# Nanobody mutations at a helix-and-loop site on a DUF771 protein

This site on a DUF771 domain-containing protein from Jeotgalicoccus posed a problem of mixed chemistry. Amides, opposite charges and nonpolar side chains lay close together, so a binder had to cover greasy surface without leaving polar groups buried and unpaired.

Target sequence: MSGDLSLSLHAERMFVIMSSRGDLMKQFLEVKIEVPDTHVIITKEVYEQLQSQDFTGQYYYMKDLIRLTGRSRTWLNQNFLNQPDILKRIEPFTMFPKGKGSDWIFKATGLREYLENEFLEVLKSS

Starting nanobody (VHH): DVQLQESGGGLVQAGGSLRLSCAASGSTFPFDMMGWWRQAPGKEREFVARIFGGSPTELADSVKGRFTISIDSAENTLALQMNRLKPEDTAVYYCFAFKGDFYWGQGTQVTVSS

The two are predicted to dock like this:
């Protein structure tokens, strides 16, 4: 059995209050439920935070673009990062190398959205 | 208004060398990126080389070790040194540059005879 997990399920304490006039009042039951080792309980706020943005403030580099696309640096430079229409499209979330051995820098949110929605068309036309 | 003008093309025997130049208007120089594309007869344009801000370069695999790209900031010119030329290097070579928008040259013919 896994160790006790301190849970804050909204433990709704239900109390039954019975009036002498026969009105049925709410009943409350306090229940303890064990959470399996393979599961956690998180607040809705934490869940929404995990879903909303894992990449805010993060930056990607050429190595990440290679990893995310599965294409070589050579292919990316020849078929993607040298295409005028593509460069104009990605410029809002991209910093070009500045010289002196600097690298491409991409805002992670912008790059991932682009790769998800538009990169397949680049693959089809190459 | 930016203008790019290529020069230095011509006819050369296989194994020979050529140096292409691309002159840019001085009011826009330096560019964020400059480079060369080429187009052989009946083929699509092919990337050749590019340079960022005068330092980092990228060359196509087919020309790596034979071609060198450089910028002369004093003359506002882009150069492509082409050595050990092969017949498959025969093409029209286009200069391009980027700074907020793209600028293209008119092209210069390079012909490599066997």
């Amino acid at each position: 059995m896994s160790g006790d997990l301190s849970l804050s399920l909204h433990a709704e304490r239900m109390f039954v209050i019975m009036s002498s006039r026969g009105d049925l009042m709410k009943q409350f039951l306090e229940v303890k439920i064990e959470v399996p080792d393979t599961h956690v309980i998180i607040t809705k706020e934490v869940y929404e935070q995990l879903q909303s943005q894992d990449f805010t403030g993060q930056y990607y580099y050429m190595k990440d673009l290679i990893r995310l696309t599965g294409r070589s640096r050579t292919w990316l430079n020849q078929n993607f990062l040298n295409q005028p229409d593509i460069l104009k499209r990605i410029e809002p979330f991209t910093m070009f190398p500045k010289g002196k051995g600097s690298d491409w820098i991409f805002k992670a949110t912008g790059l991932r959205e682009y790769l998800e929605n538009e990169f397949l068309e680049v693959l089809k036309s190459s | 208004d930016v203008q790019l003008q290529e020069s230095g093309g011509g006819l050369v025997q296989a194994g020979g060398s050529l140096r292409l130049s691309c002159a840019a208007s001085g009011s826009t120089f330096p560019f964020d990126m400059m480079g060369w594309w080429r187009q052989a007869p009946g083929k699509e344009r092919e990337f050749v080389a590019r340079i960022f801000g005068g330092s980092p370069t990228e060359l196509a695999d087919s020309v790596k070790g034979r071609f060198t790209i450089s910028i002369d900031s004093a003359e506002n010119t882009l150069a492509l040194q082409m050595n050990r030329l092969k017949p498959e290097d025969t093409a029209v070579y286009y200069c391009f540059a980027f700074k907020g928008d793209f600028y293209w040259g008119q092209g210069t013919q390079v012909t490599v005879s066997s």

All structures were modeled, so every binding effect here is a prediction rather than a measurement. Numbering runs sequentially along each chain, without an antibody numbering scheme.

The target's helices presented N77, Q78, L81, N82, P84, L87, K88 and E91, while its loops supplied Q83, F96 through K100, S102 and W104. Both chains had an F96 and a W104. Each design was made from the running best, initially the starting nanobody, and compared with it.

## 1. D32→H

Binder D32, in CDR1, only grazed target F96. The predicted effect of histidine on binding was about neutral, and the mutation was not kept. H32 hydrogen-bonded to target E91 and lay against E91 and target F96, and the binder's G100 backbone also bonded to E91. However, binder framework residues W37 and W104 lost contact with target Q83 and P84, possibly offsetting the gains.

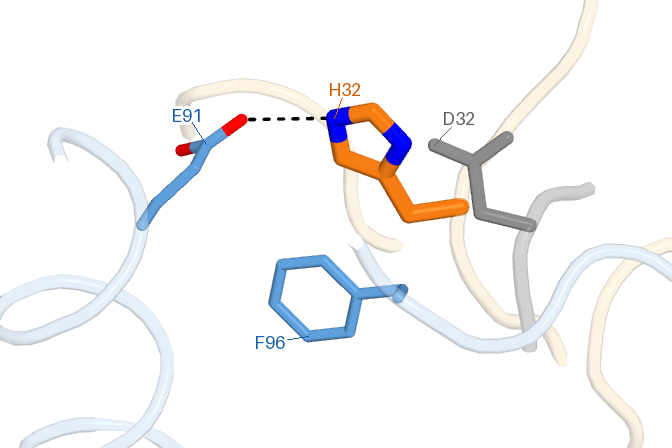
D32→H beside target E91 and F96, with the old side chain gray, the new one orange and target residues blue. Only one of the repeated predictions is pictured each time, with dashes for its possible hydrogen bonds; some don't hold up in repeat predictions, and the text doesn't count them.

## 2. R50→I

Binder R50, in CDR2, hydrogen-bonded to target N77 and the backbone of L81, and rested against L81. The isoleucine variant was predicted to be a weaker binder than the running best and was dropped. It could not be placed reliably on the target. A short hydrocarbon probably could not replace arginine's reach and hydrogen-bond donors.

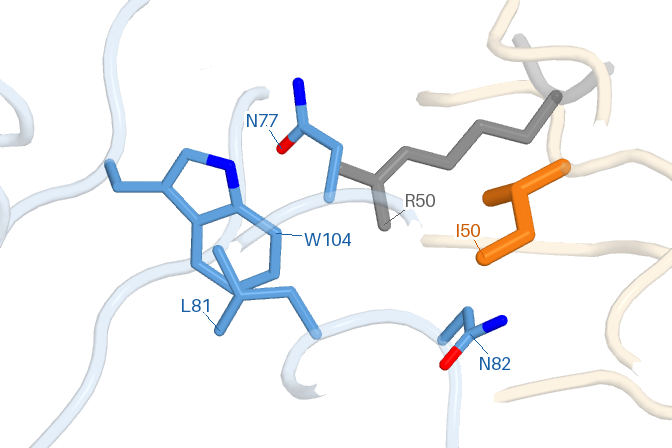
R50→I with target N77, L81, N82 and W104.

## 3. S55→L/P56→E/F98→M/D101→E

In the binder's CDR2, S55 and P56 touched target G99. In CDR3, F98 lay against target E91 and F96, and D101 formed a salt bridge with K88. The model indicated that the set weakened the interface, and it was discarded. No dependable bound structure emerged, so no single mutation could be blamed.

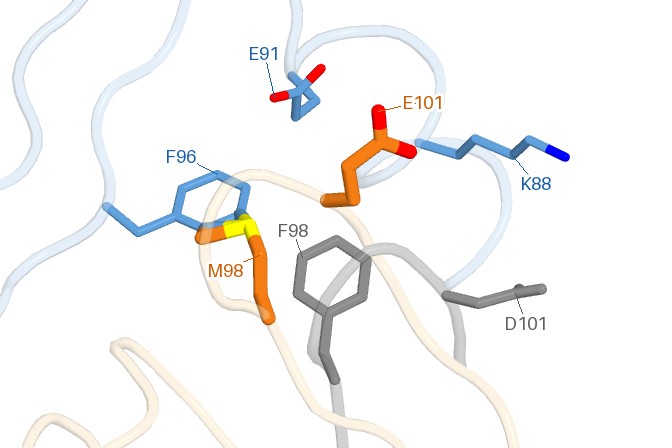
F98→M and D101→E with target K88, E91 and F96.

## 4. F102→A

Binder F102, in CDR3, sat against target P84 and L87. With alanine, the binder showed a predicted gain in affinity and became the running best. A102 only brushed P84, but other binder residues gained contacts: F96 with target P84, F98 with L87, and D32 with target F96. Removing the large ring may have let neighboring aromatics settle onto the helix.

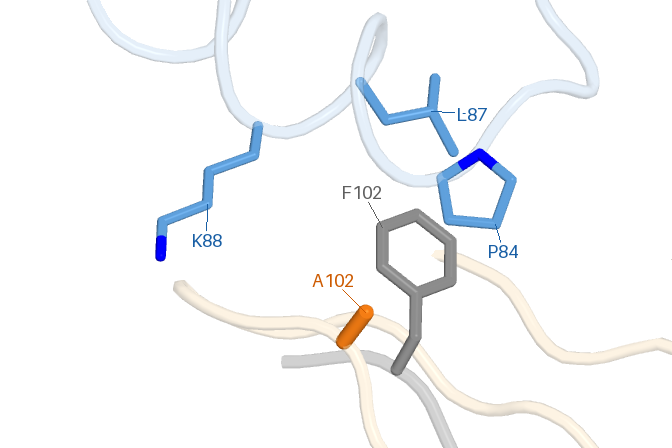
F102→A with target P84, L87 and K88.

## 5. F52→V/G53→V/S55→Y/A102→S

In CDR2, binder F52 contacted target F96, P97 and W104, G53 skimmed K98, and S55 touched K100. Binder A102 lightly met target P84. Compared with the running best, the combination was predicted to reduce affinity greatly and was rejected. Its placement was uncertain. Replacing a flexible glycine while redistributing bulk may have distorted CDR2, though no mutation was isolated.

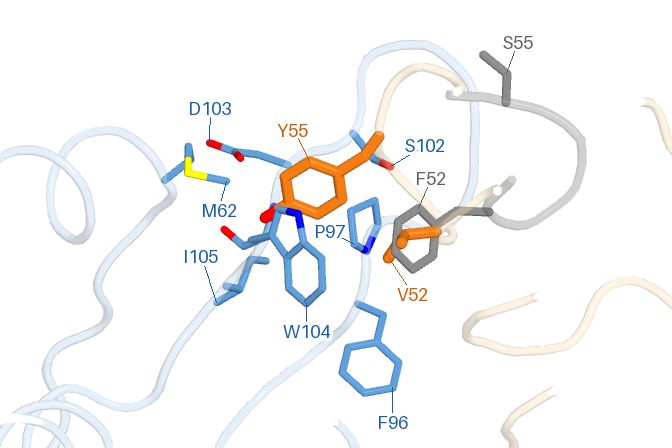
F52→V and S55→Y laid onto the earlier design's pose, with target residues including F96, P97 and W104.

## 6. D32→F/R50→I/F96→Y/D101→Y

Binder D32 touched target F96 and sat near the like charge of E91, while R50 hydrogen-bonded to target N77 and N82. In CDR3, binder F96 covered target P84 and L87, and D101 paired with K88. Predicted binding fell steeply, and the set was dropped. There was no trustworthy pose to inspect. R50→I had already been unfavorable alone, and losing the salt bridge may have compounded it.

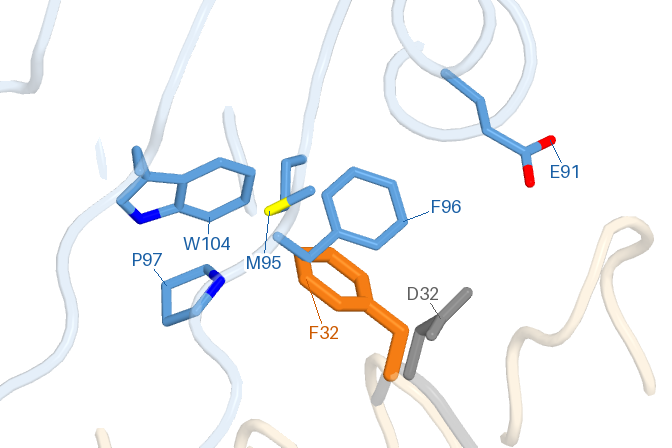
D32→F laid onto the earlier design's pose, with target residues including E91, F96 and W104.

## 7. D32→H/F52→I/P56→I

Binder D32 still lay against target F96 and close to acidic E91. Binder F52 met target F96, P97 and W104, and P56 met G99. The variant was predicted to be a much stronger binder and became the running best.

H32 replaced the charge repulsion with a hydrogen bond to E91. I52 retained target P97 and W104, and I56 spanned P97 and G99. Binder E58 gained a bond to target N82 as R50 lost its bond to N77. Aliphatic side chains plausibly fitted the target loop well, but credit belonged to the set, since histidine alone had made little difference in the starting nanobody.

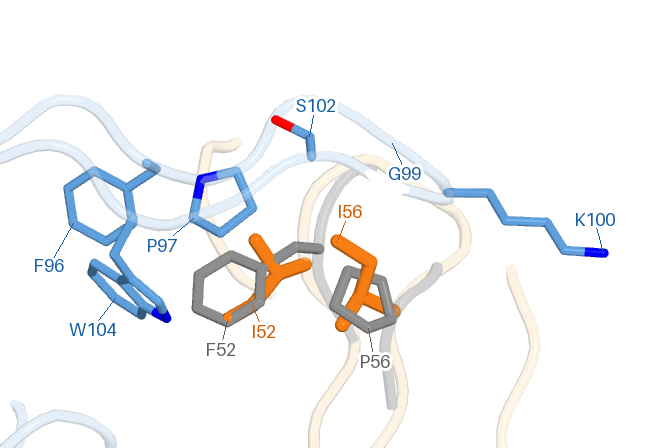
F52→I and P56→I with target residues including F96, P97, G99 and W104.

## 8. F98→Y/K99→R/G100→Q

In CDR3, binder F98 lay across target L87, K88, E91 and F96. Binder K99 grazed E91, and the G100 backbone hydrogen-bonded to it. In the model, these mutations weakened the interface and were not retained.

Y98 added bonds to E91 and the K88 backbone, but R99 had no stable contact and Q100 only skimmed K88 and E91. The E91 bonds from binder positions 32 and 100 disappeared, as did the E58 bond to target N82. The new bonds apparently did not repay the disrupted ones.

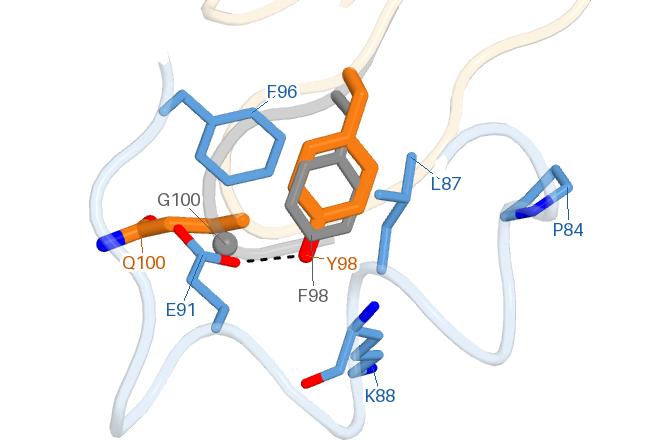
F98→Y and G100→Q with target P84, L87, K88, E91 and F96.

## 9. E58→D

Binder E58, in CDR2, hydrogen-bonded to target N77 and N82 and rested against N77. After shortening to aspartate, the binder showed a computed gain in affinity and became the running best. D58 bonded to target Q78 and N82. The shorter side chain probably presented its carboxylate to these amides with less flexibility to give up.

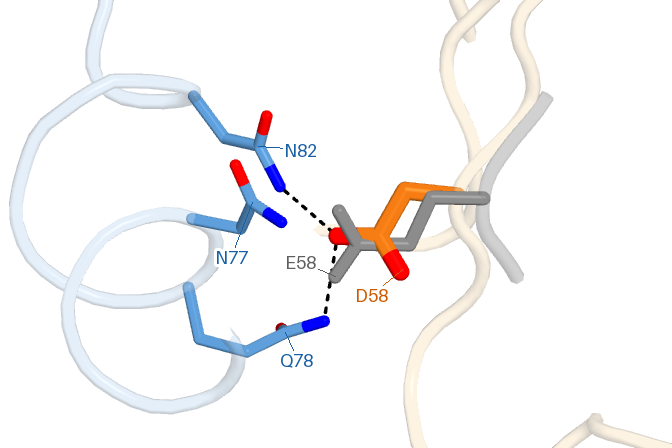
E58→D with target N77, Q78 and N82.

## 10. F29→S

Binder F29, in CDR1, had no persistent contact with the target. Serine was predicted to roughly preserve affinity, and the running best stayed unchanged. S29 made no lasting contact either, consistent with a position outside the interface.

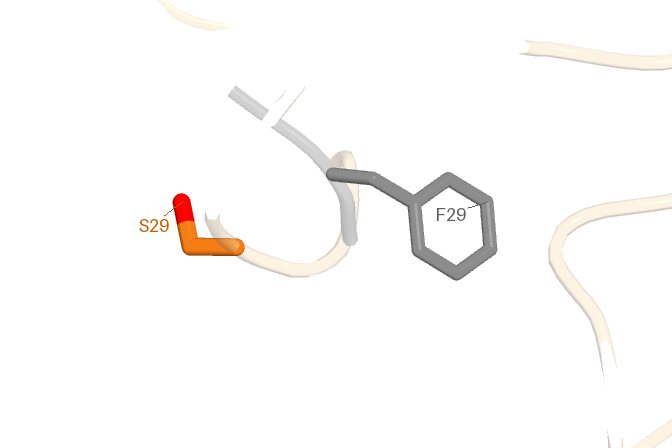
F29→S, with no target residue close enough to be drawn.

## 11. D58→K

Binder D58 hydrogen-bonded to target Q78 and N82. With lysine, predicted binding moved sharply downward, and the mutation was rejected. K58 lost those bonds and only brushed target T74, N77 and N82. Unlike aspartate or glutamate, lysine could not accept hydrogen bonds from the amides, and its charge may have sat poorly near binder R50.

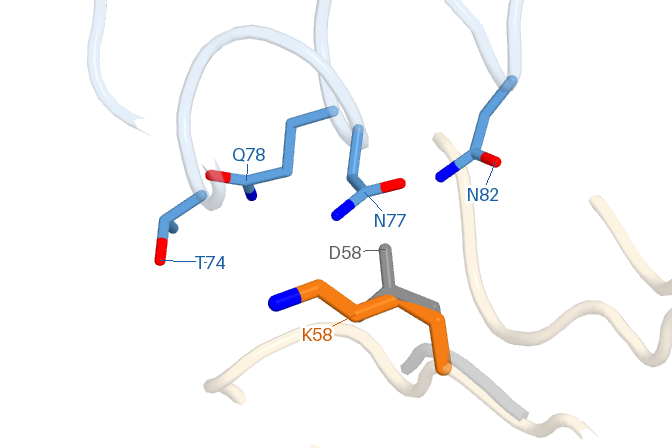
D58→K with target T74, N77, Q78 and N82.

## 12. F96→S

Binder F96 covered target P84 and L87. The serine variant was predicted to be a far weaker binder and was discarded. S96 scarcely reached P84, and new contacts from binder M33 to target N82 and from A102 to P84 did not compensate. The phenyl ring likely provided nonpolar coverage that a small polar side chain could not.

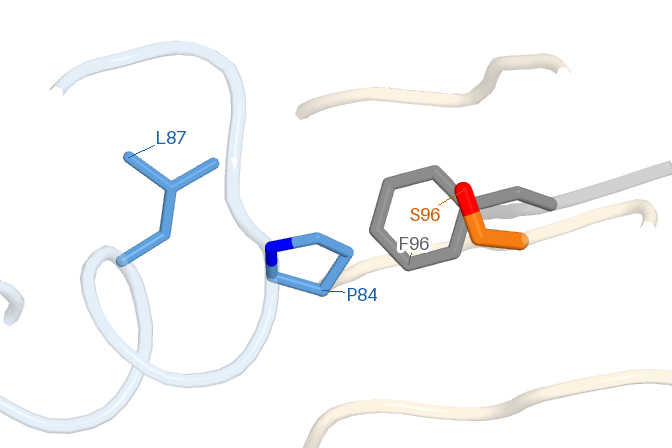
Binder F96→S with target P84 and L87.

## 13. R50→G

Binder R50 now lay against target N82 and hydrogen-bonded to it. The model indicated that glycine weakened the interface, so arginine stayed. G50 made no stable contact, and binder D58 also lost its N82 bond, although W37 moved against that residue. As with isoleucine, the missing guanidinium group was a likely cause, and it may also have helped orient D58.

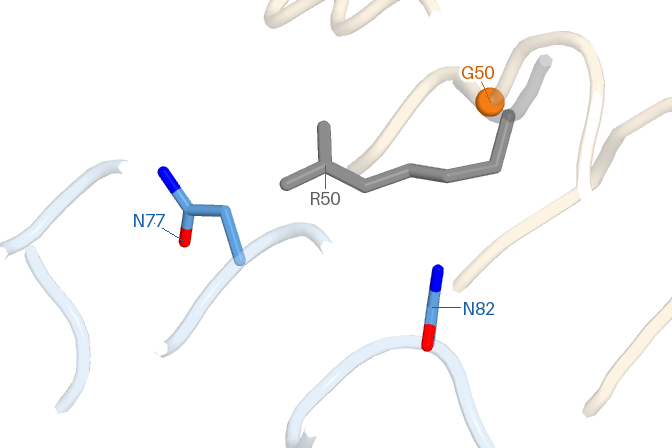
R50→G with target N77 and N82.

## 14. T28→V/P30→S/I52→L/L59→D

Binder T28 and P30, in CDR1, had no lasting target contacts. In CDR2, I52 touched target P97 and W104, and the L59 backbone hydrogen-bonded to Q78. The set gave a predicted gain in affinity and became the running best. L52 and D59 kept the same partners, V28 and S30 stayed out of contact, and binder M33 lost contact with target W104. The contacts did not explain the gain.

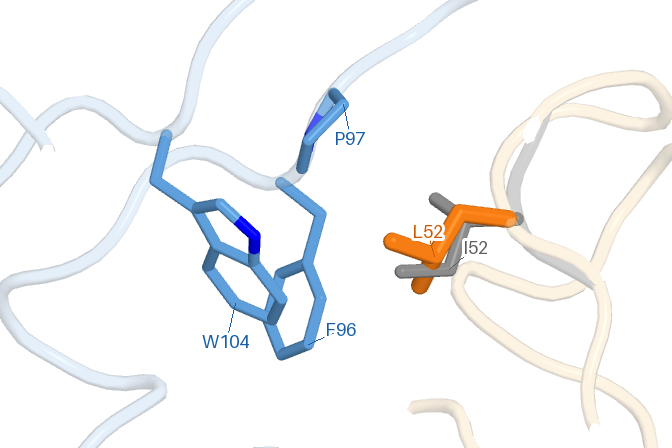
I52→L with target F96, P97 and W104.

## 15. H32→S/M33→E/L52→I

In CDR1, binder H32 bonded to target E91 and touched target F96, while M33 rested on L87. Binder L52 met target P97 and W104. The combination was predicted to reduce affinity and was not kept.

S32 lost the E91 bond, E33 put a carboxylate against target L87 and F96, and I52 retained only P97. Binder R50 switched to the backbones of target N77 and L81, and the D58 bond to N82 and G100 bond to E91 disappeared. Charge against a nonpolar patch was one plausible cost among several.

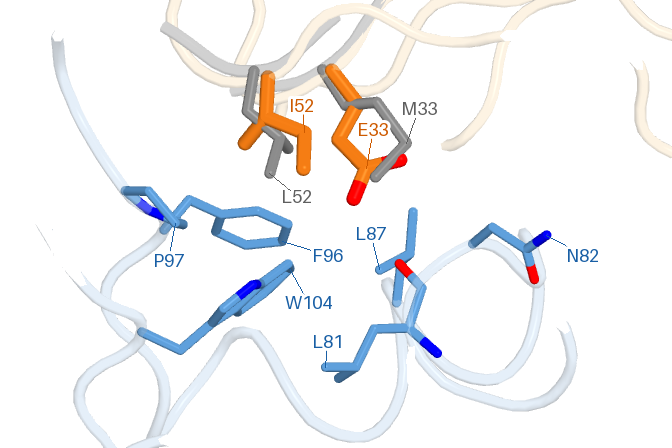
M33→E and L52→I with target residues including L87, F96, P97 and W104.

## 16. G53→K/S55→R/D59→G/D101→S

Binder G53 skimmed target P97, K98 and G99, and S55 bonded to the K100 backbone. The backbone of binder D59 bonded to target Q78, and D101 paired with K88. Predicted binding dropped heavily, and the set was discarded.

G59 kept the backbone bond, but S101 lost the salt bridge. K53 and R55 lay against target K98 and K100, respectively. Placing positive charges beside lysines while removing a favorable ion pair probably contributed to the loss.

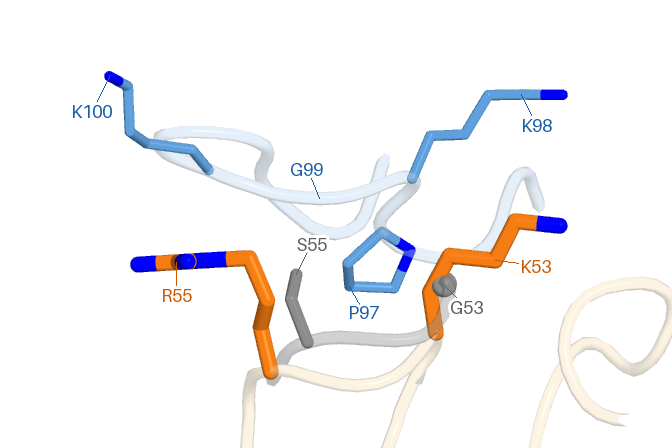
G53→K and S55→R with target P97, K98, G99 and K100.

## 17. I56→F/D59→Q/F96→Y/G100→D

Binder I56 touched target P97 and G99, and binder F96 covered P84 and L87. The backbones of binder D59 and G100 bonded to target Q78 and E91, respectively. The variant was predicted to be a much weaker binder and was rejected.

F56 had no stable contact, Q59 only grazed Q78, and Y96 only grazed target N82. D100 kept its backbone bond but brought negative charge close to E91. Binder R50 and D58 also lost their N82 bonds, suggesting a broadly disturbed fit.

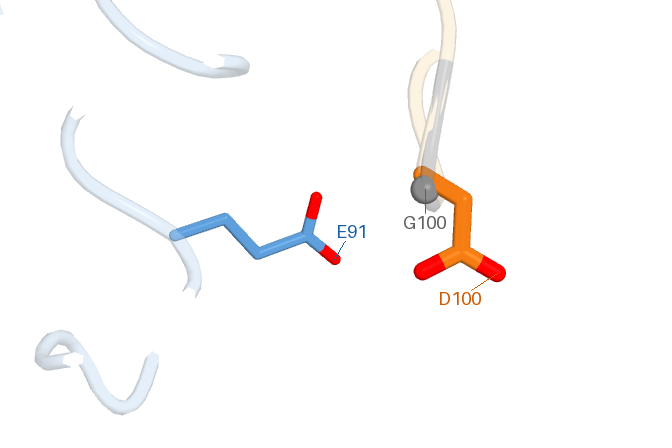
G100→D with target E91.

## 18. S55→R/D58→S/F96→R/G100→D

Binder S55 bonded to the backbone of target K100, D58 to N82, and the G100 backbone to E91. Binder F96 lay on target P84 and L87. In the model, the set greatly weakened the interface and was dropped. No reliable pose remained. Replacing the phenyl ring and introducing like charges near K100 and E91 were plausible but unseparated causes.

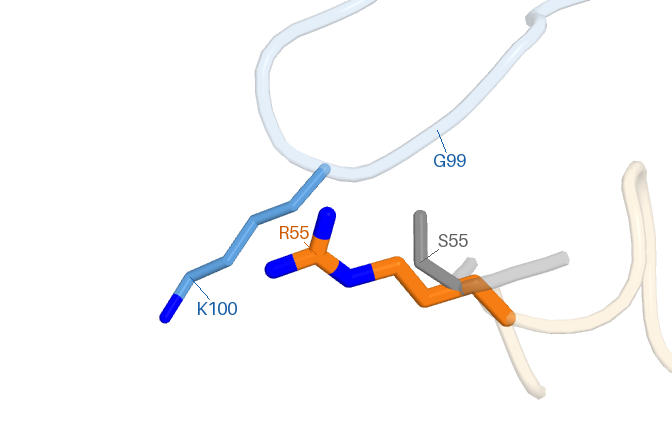
S55→R with target G99 and K100.

## The resulting nanobody

Design 14 was the best overall, with a confidently modeled interface and much stronger predicted binding than the start. It carried T28→V/P30→S/D32→H/F52→L/P56→I/E58→D/L59→D/F102→A.

Final sequence: DVQLQESGGGLVQAGGSLRLSCAASGSVFSFHMMGWWRQAPGKEREFVARILGGSITDDADSVKGRFTISIDSAENTLALQMNRLKPEDTAVYYCFAFKGDAYWGQGTQVTVSS

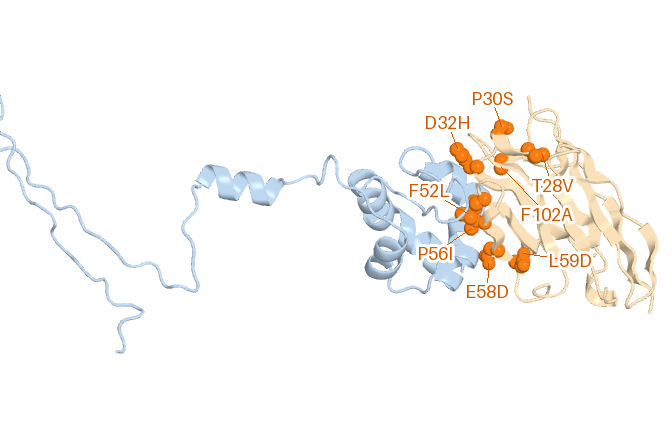
The whole final complex, with the target pale blue, the binder pale orange and side chains that differ from the start as orange spheres.

## What this target wants from a binder

The predictions favored nonpolar coverage of target P84 and L87, provided by binder F96 alongside M33 and F98, with a small residue at binder position 102. At the target's amides, they favored the long donor R50 and the short acceptor D58, both bonding to N82. Single mutations gave the clearest support for binder positions 50, 58, 96 and 102.

Evidence elsewhere came mainly from combinations. The favored designs placed aliphatic L52 and I56 against the target loop around P97, with S55 bonding to the K100 backbone. They met target E91 with H32 and the G100 backbone, and target K88 with acidic D101.

The predictions argued against removing binder R50, putting lysine at 58 or serine at 96. More tentatively, they disfavored positive charge beside target K98 and K100, negative charge beside E91 or against L87, and new hydrogen bonds gained at the expense of existing ones.